Q: The target is the Z-binding domain of rat double-stranded RNA-specific adenosine deaminase, and the binder is an antibody Fv, numbered sequentially along each chain.

Target: LSISQNPEQKVLNRLEELGEGKATTAYALARELRTPKKDINRILYSLERKGKLHRGVGKPPLWSLVP

Starting antibody: VH: EVQLVESGGGLVQPGGSLRLSCAASGFTFSDYEMNWVRQAPGKGLEWVGEILNNGRSDTTHYAESVKGRFTISRDDSKNSLYLQMNSLKTEDTAVYYCAREGLYVGGVYYPPPTGGPWGQGTTVTVSS VL: DIVMTQTPLSLSVTPGQPASISCKSSQSLSSGGDPVELNWVLQKPGQSPQRLIYEASKRVSGVPDRFSGSGSGTDFTLKISRVEAEDVGVYYCMQQDPQITFGQGTKLEIK

A model of the two together, with the target as the first chain:
Amino acid sequence: LSISQNPEQKVLNRLEELGEGKATTAYALARELRTPKKDINRILYSLERKGKLHRGVGKPPLWSLVP
Amino acid sequence: EVQLVESGGGLVQPGGSLRLSCAASGFTFSDYEMNWVRQAPGKGLEWVGEILNNGRSDTTHYAESVKGRFTISRDDSKNSLYLQMNSLKTEDTAVYYCAREGLYVGGVYYPPPTGGPWGQGTTVTVSS
Amino acid sequence: DIVMTQTPLSLSVTPGQPASISCKSSQSLSSGGDPVELNWVLQKPGQSPQRLIYEASKRVSGVPDRFSGSGSGTDFTLKISRVEAEDVGVYYCMQQDPQITFGQGTKLEIK
Repeated sequence: LSISQNPEQKVLNRLEELGEGKATTAYALARELRTPKKDINRILYSLERKGKLHRGVGKPPLWSLVP
Repeated sequence: EVQLVESGGGLVQPGGSLRLSCAASGFTFSDYEMNWVRQAPGKGLEWVGEILNNGRSDTTHYAESVKGRFTISRDDSKNSLYLQMNSLKTEDTAVYYCAREGLYVGGVYYPPPTGGPWGQGTTVTVSS
Repeated sequence: DIVMTQTPLSLSVTPGQPASISCKSSQSLSSGGDPVELNWVLQKPGQSPQRLIYEASKRVSGVPDRFSGSGSGTDFTLKISRVEAEDVGVYYCMQQDPQITFGQGTKLEIK
């Protein structure tokens, strides 16, 4: 199970590595973090609700850190 | 022209070892994730493993059927992907293909622009 | 692991007639509104595999428009509106979320 690590922190860490003003897709995060895209999206939308991420309007959305 | 050419296949006895190579040309090899896929005689396609392009060339993943016996590596200076196969079993008999996955640039993933490339394949036969 | 199940496993079609191949996944491939990572691959006799469709419904450049893909969740379909002789081969569905898994393949023949 993936519960032994903090998956929200893994997503945040990866977005920090991209740098301010950079964005990526749930697909790219899923591949890089070895986590199904449905689970990545659950995390991304949760972080958006907490005010930590911005969701772009495209399809698929591009996700970035809130400054 | 984008090309992938596999080599190194052959006849080997069970328990033996073999190293496959995949020579890439026509694209910036270091920018891509790469996969190995195999096809046993008369059977369908089976994923063998992958090597990621994440700034650390050592990140690899394997199908359970080959984990611990096969090792994927790459040499970006030679535009080459490798599959080291140890402790070979008759079940490993197959045509082995290398396949390019999408492009990863600046944190943005670009899916492959065409239906390829897959190489032509190299045949491994594991038999007494 | 996700299992991809294709039906039929073999299909014999008169030239000019339509063909339809089904692919069912053991788990939903839903992605929260994002495009699903479902592909269709053709292996023609004696050739390496080639991708025809990605993201369930998008054709790879150069693939004829008689090929179309559709579906969501667990159920996906590849359709060929008018089968031609060069369409002969084995068709695989393939998901890659996060790792690649293939269906068993569907052999298309001309009768």

Where is the site?

A: It spans a target helix bearing Tyr27, Arg31 and Glu32, the Arg34–Pro36 loop, a helix with Lys37 and Asn41, and the Pro60 loop. All structures and binding effects here are computed, with no experimental test.

Q: The first candidate combines heavy-chain E101Q and light-chain D34W. Glu101 has no stable contact, while Asp34 touches target Lys37 and Pro60 and hydrogen-bonds to Asn41. Is binding impaired?

A: Yes, it is predicted to be, so the start remains the reference, our best design so far. No reliable pose emerges. Tryptophan may crowd a polar contact, but either mutation could be responsible.

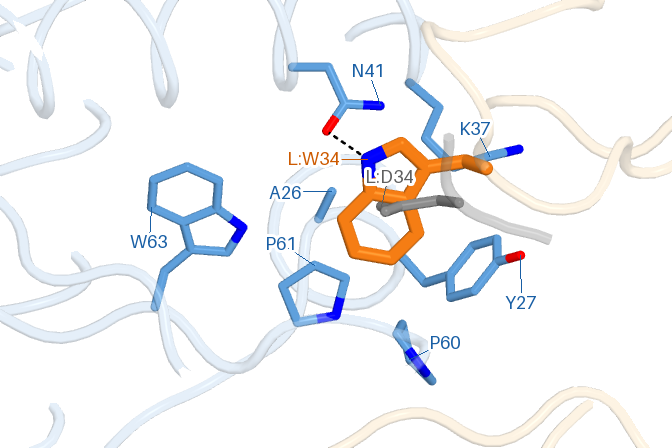
Light-chain D34W is shown with target Lys37, Asn41 and Pro60, the old side chain gray, the new orange and the target blue. These views use one predicted model apiece and draw its polar contacts as dashes; the description keeps to bonds found in a majority of the models.

Q: Heavy-chain Tyr104 touches target Ala28 and hydrogen-bonds to Glu32; light-chain Pro98 rests against target Arg34, Thr35 and Pro36. Should Y104H with P98I be avoided?

A: Yes, predicted binding drops. The pose is uncertain, but histidine may lack tyrosine's reach, and isoleucine may loosen a loop that proline stiffens.

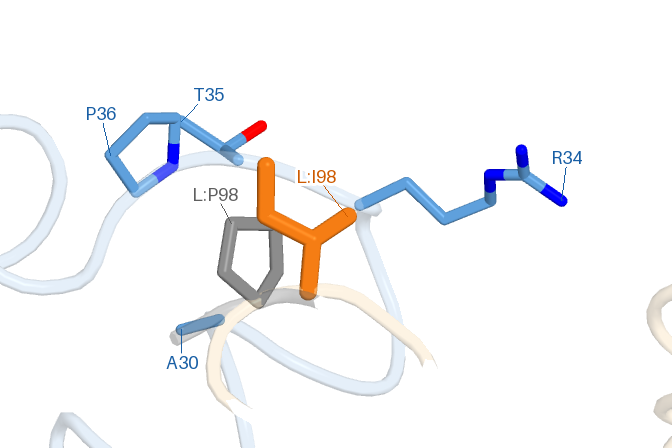
Light-chain P98I is shown with target Arg34, Thr35 and Pro36.

Q: Heavy-chain Leu52 grazes target Arg31, and light-chain Gln96 hydrogen-bonds to target Tyr27. With L52E and Q96I, does the antibody hold on as well?

A: No, it is expected to hold less well. Its placement is unclear, though isoleucine's side chain cannot replace glutamine's hydrogen bond.

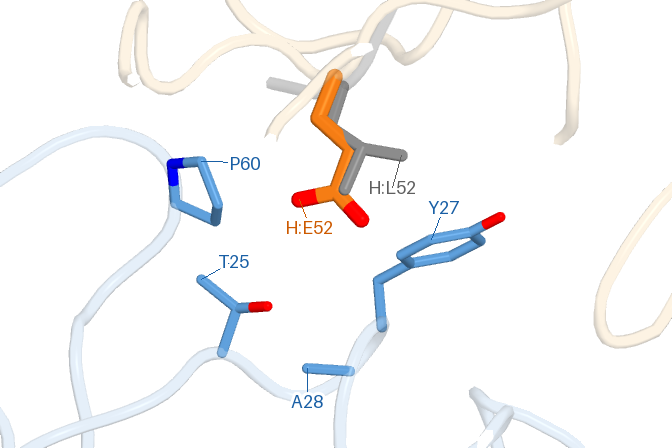
Heavy-chain L52E is shown with target Tyr27 and Ala28, the old binder overlaid on the new pose.

Q: Next come heavy-chain N35W, at a position without steady contact, and light-chain P98W, against the target's Arg34–Pro36 loop. Does this candidate outperform the reference?

A: No, it is predicted to underperform, with no dependable pose. Two large rings may be hard to accommodate.

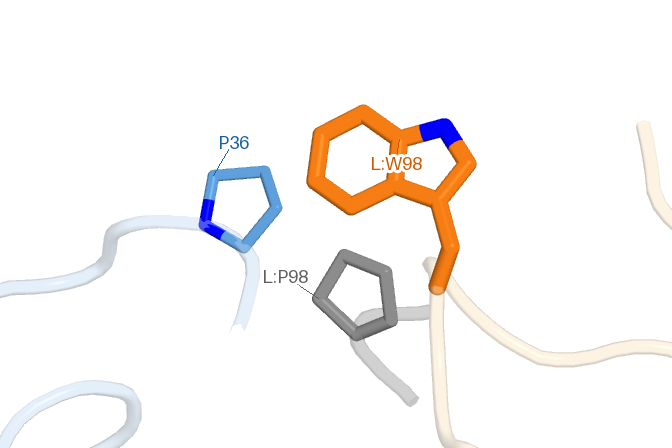
Light-chain P98W is shown with target Pro36, the old binder overlaid on the new pose.

Q: Heavy-chain Asn54 brushes target Glu32, and heavy-chain Gly107 makes a backbone hydrogen bond to target Thr24. Would binding suffer with N54F and G107M?

A: No, it is expected to hold roughly steady, and the reference stays. The pose is too uncertain to explain this tolerance.

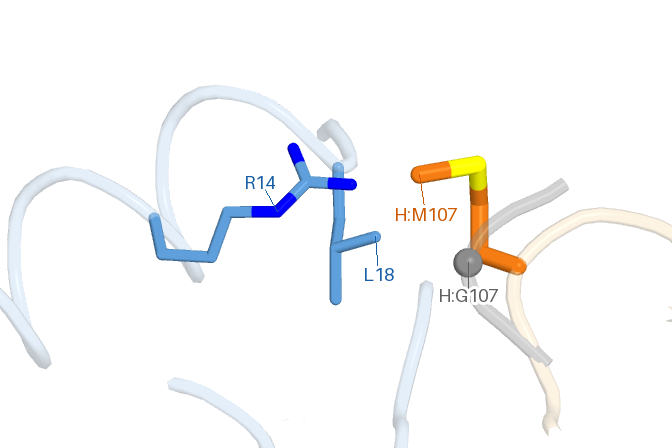
Heavy-chain G107M is shown with target Arg14 and Leu18.

Q: Heavy-chain G107D changes that same glycine, and light-chain D34W replaces the partner of target Asn41. Does this pair bind less or more avidly?

A: Less avidly, by prediction, and without a trustworthy pose. Both candidates containing D34W fall behind, which casts suspicion on it without isolating it.

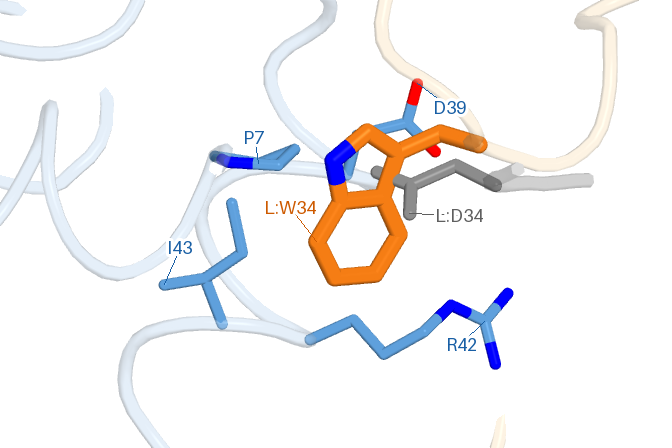
Light-chain D34W is shown with target Asp39, Arg42 and Ile43, the old binder overlaid on the new pose.

Q: Light-chain Ser30 grazes target Lys38, and light-chain Pro98 lies against the target's Arg34 loop. Is binding impaired by S30D with P98S?

A: Yes, predicted binding weakens. The new contacts are unresolved; serine may give up some of proline's packing and rigidity.

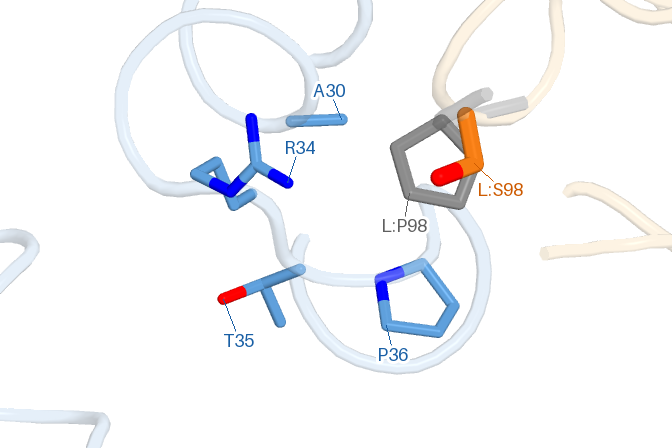
Light-chain P98S is shown with target Arg34, Thr35 and Pro36.

Q: Now light-chain S30D, near target Lys38, accompanies heavy-chain G55A and R56S, where neither old residue has a lasting contact. Should this combination be avoided?

A: No, it boosts predicted binding, and all three mutations enter the reference. Heavy-chain Ala55 hydrogen-bonds through its backbone to target Arg14. Heavy-chain Ser56 packs against target Glu32 and hydrogen-bonds to it, while light-chain Asp30 still only grazes target Lys38.

Heavy-chain Leu52, Tyr109 and Pro111 gain contacts with target Glu32, Thr25 and Tyr27, respectively, although heavy-chain Tyr104 leaves target Ala28. Trading long arginine for small serine may let its loop settle closer, but the credit cannot be divided.

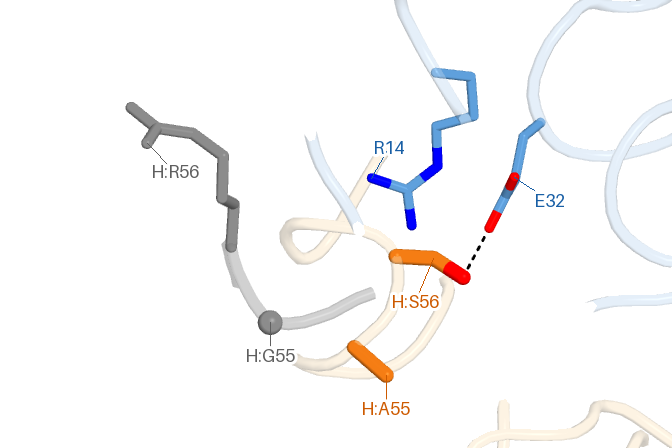
Heavy-chain R56S and G55A are shown with target Arg14 and Glu32, the old binder overlaid on the new pose.

Q: Heavy-chain Tyr104 now just brushes target Glu32, light-chain Asp30 brushes target Lys38, and light-chain Gln96 bonds to target Tyr27. With Y104K, D30S and Q96L, does the antibody hold on as well?

A: No, its modelled hold is weaker. Lys104 finds no stable partner, and Ser30 remains marginal. Leu96 packs against target Tyr27 and makes a backbone hydrogen bond to target Arg31, which may not compensate for the lost bond to the tyrosine.

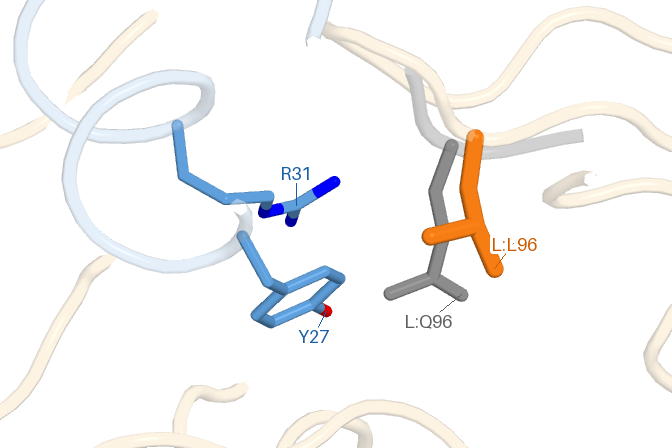
Light-chain Q96L is shown with target Tyr27 and Arg31.

Q: Suppose heavy-chain Y104K comes instead with light-chain Q96N and P98S, changing the contacts with target Glu32, Tyr27 and the Arg34 loop. Does that outperform the reference?

A: No, predicted performance is about level, so the reference stands. Lys104 again lacks a steady partner, and Asn96 bonds through its backbone to target Arg31. Ser98 touches target Ala30, Arg34 and Thr35, suggesting that a small residue can sometimes stand in for proline.

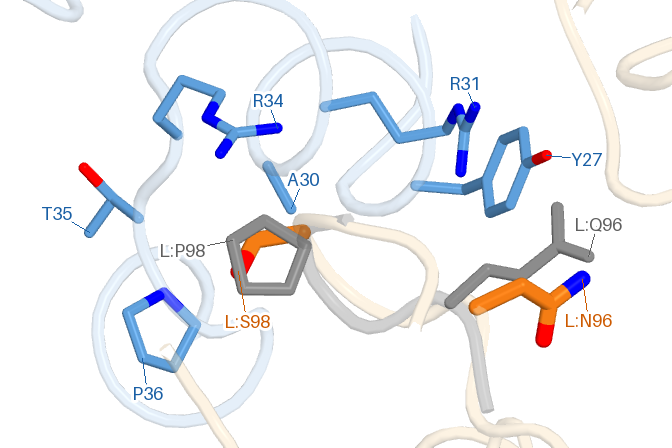
Light-chain P98S and Q96N are shown with target Tyr27, Arg31 and Arg34.

Q: Heavy-chain Ser56 bonds to target Glu32. Light-chain Glu37 and Gln96 both contact target Tyr27, and the glutamate forms a salt bridge with target Lys37. Would binding suffer with S56W, E37I and Q96V?

A: Yes, it is predicted to suffer badly. No convincing pose appears, but replacing three polar partners with hydrophobic residues probably sacrifices their hydrogen bonds and charge pairing.

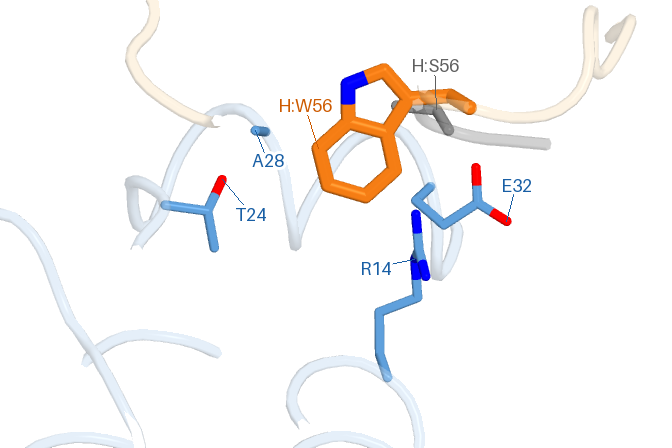
Heavy-chain S56W is shown with target Arg14, Ala28 and Glu32.

Q: Heavy-chain S56R replaces that partner of target Glu32, light-chain G33P changes a glycine without steady contact, and light-chain P98S faces the target's Arg34 loop. Is binding less or more avid?

A: Far less avid in the prediction, with the pose unsettled. Losing serine's bond could matter, as could reshaping two light-chain loops by adding one proline and removing another.

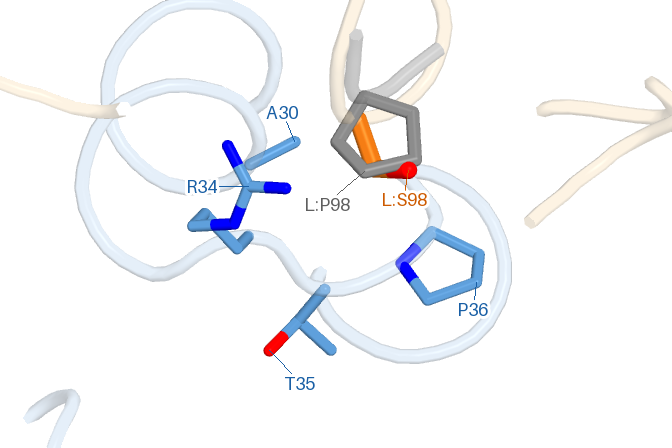
Light-chain P98S is shown with target Ala30, Arg34 and Pro36.

Q: Heavy-chain Thr59 skims target Glu32, while light-chain Gln96 and Pro98 meet target Tyr27 and the Arg34 loop. Is binding impaired by T59Y, Q96W and P98I?

A: Yes, modelled binding is impaired. All three add bulk, so crowding is plausible, though there is no reliable structure to show it.

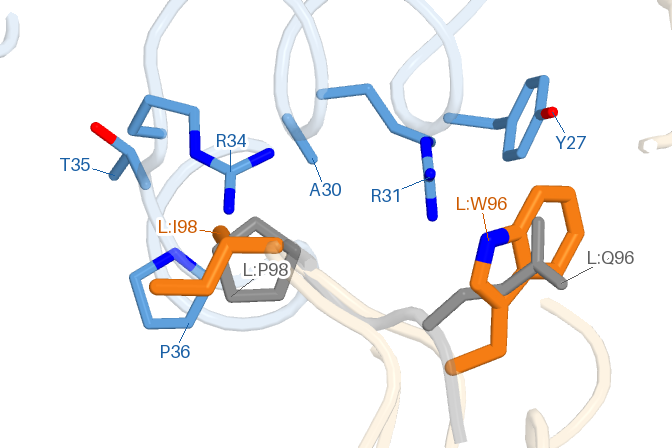
Light-chain P98I and Q96W are shown with target Tyr27, Arg31 and Arg34.

Q: Heavy-chain S56R and light-chain D30S restore the starting residues at a hydrogen bond to target Glu32 and a faint contact with target Lys38. Should they be avoided?

A: Yes, predicted binding drops, so heavy-chain Ala55 alone does not sustain the earlier gain. The pose is uncertain, but Ser56 seems the likelier contributor given its closer contact in the reference.

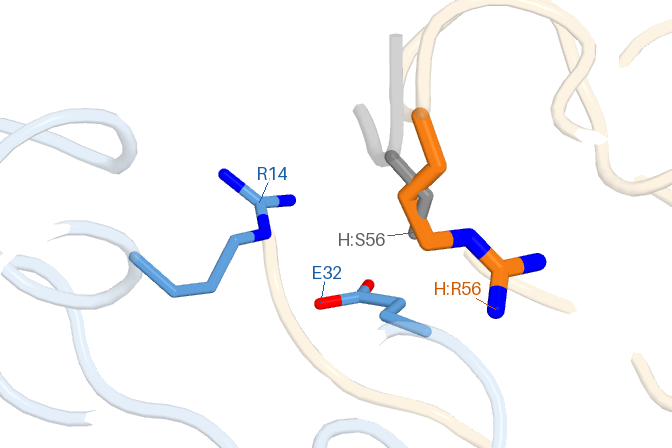
Heavy-chain S56R is shown with target Arg14 and Glu32.

Q: Heavy-chain Glu33 forms a salt bridge with target Arg31, and heavy-chain Asn54 now has no steady contact. With E33W and N54K, does the antibody hold on as well?

A: Yes, and even better by prediction, so both join the reference. Trp33 packs against target Tyr27, Ala28 and Arg31, while Lys54 has no stable partner. Heavy-chain Glu101 gains a salt bridge to target Arg31 and a hydrogen bond to target Tyr27, though heavy-chain Tyr109 and Pro111 lose contacts.

The ring plausibly covers the helix while another glutamate takes over the charge pairing. A contribution from Lys54 cannot be excluded.

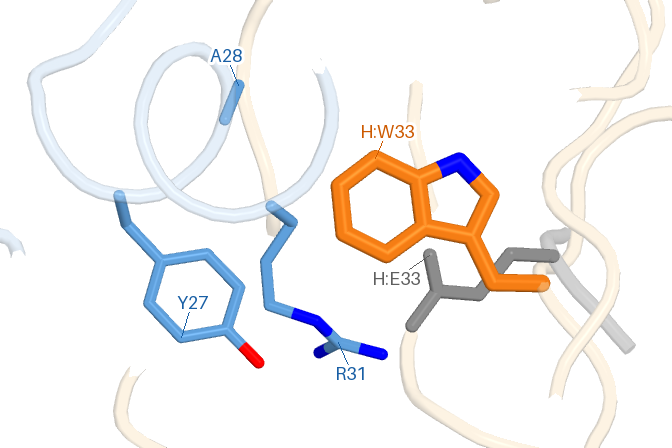
Heavy-chain E33W is shown with target Tyr27, Ala28 and Arg31.

Q: Light-chain Ala56 has no lasting contact, and light-chain Gln96 hydrogen-bonds to target Tyr27. Does A56V with Q96N outperform the reference?

A: Yes, slightly, in the prediction, and it becomes the reference. Asn96 keeps the hydrogen bond, Val56 makes no steady contact, and heavy-chain Glu50 gains a salt bridge with target Arg34. That arginine also no longer lies close to the like-charged heavy-chain Lys67. Better charge pairing may explain the gain, whichever mutation causes it.

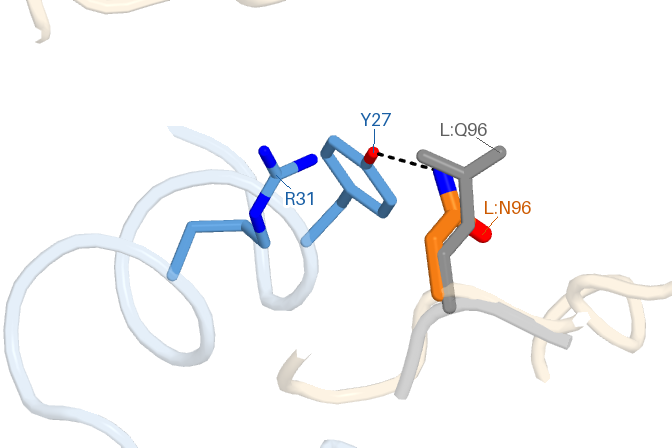
Light-chain Q96N is shown with target Tyr27 and Arg31.

Q: Light-chain Asp34 touches target Lys37 and bonds to Asn41, light-chain Glu37 touches target Tyr27 and pairs with Lys37, and light-chain Gln99 hydrogen-bonds to target Arg34. Would binding suffer with D34K, E37D and Q99E?

A: Yes, predicted binding falls sharply. Lys34 makes only glancing contacts, and Asp37 bonds to target Tyr27 but lacks the salt bridge. Glu99 pairs with target Arg34 while heavy-chain Glu50 loses that pairing. Target Lys37 is probably poorly served by a shorter acid and a new positive neighbor.

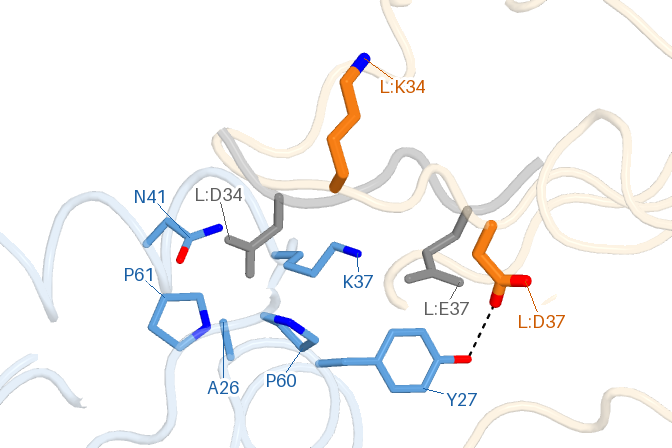
Light-chain D34K and E37D are shown with target Tyr27, Lys37 and Asn41.

Q: Light-chain Gly32 grazes target Lys38 and Asn41. Light-chain Asp97 lies against target Pro36 and Lys37, hydrogen-bonding to the lysine's backbone. With G32Q and D97R, is binding less or more avid?

A: Much less avid, according to the prediction. Gln32 packs against target Lys38 and bonds to Asn41, but Arg97 scarcely meets target Pro36 and Lys37. Losing the hydrogen bond and placing positive charge near lysine likely outweigh those gains.

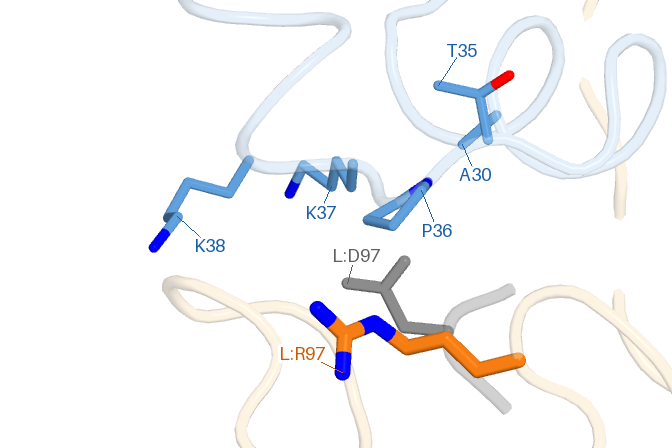
Light-chain D97R is shown with target Pro36, Lys37 and Lys38.

Q: Which design is best overall?

A: The one carrying heavy-chain E33W, N54K, G55A and R56S with light-chain S30D, A56V and Q96N. It is predicted to bind far better than the start, with moderate confidence in its interface.

Final antibody: VH: EVQLVESGGGLVQPGGSLRLSCAASGFTFSDYWMNWVRQAPGKGLEWVGEILNKASSDTTHYAESVKGRFTISRDDSKNSLYLQMNSLKTEDTAVYYCAREGLYVGGVYYPPPTGGPWGQGTTVTVSS VL: DIVMTQTPLSLSVTPGQPASISCKSSQSLDSGGDPVELNWVLQKPGQSPQRLIYEVSKRVSGVPDRFSGSGSGTDFTLKISRVEAEDVGVYYCMQNDPQITFGQGTKLEIK

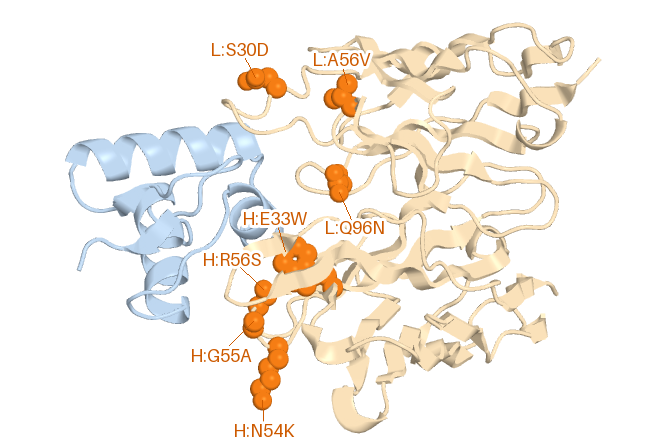
The final complex shows the target in pale blue and the binder in pale orange, with side chains changed from the start as orange spheres.

Q: What does this target want from a binder?

A: The predictions favor acids facing its basic residues: heavy-chain Glu50 and Glu101 around target Arg31 and Arg34, and light-chain Asp34, Glu37 and Asp97 around target Lys37. Along the target's Tyr27–Glu32 helix, they favor aromatic heavy-chain Trp33, Tyr104 and Tyr109, a small polar heavy-chain Ser56, and an amide at light-chain position 96. Light-chain Pro98 suits the adjoining loop, with serine tolerated in one combination.

They disfavor positive charge near target Lys37, bulky residues at heavy-chain 56 or light-chain 34 and 98, and hydrophobic replacements at light-chain 37 and 96. Since every candidate carries several mutations, each preference remains an inference.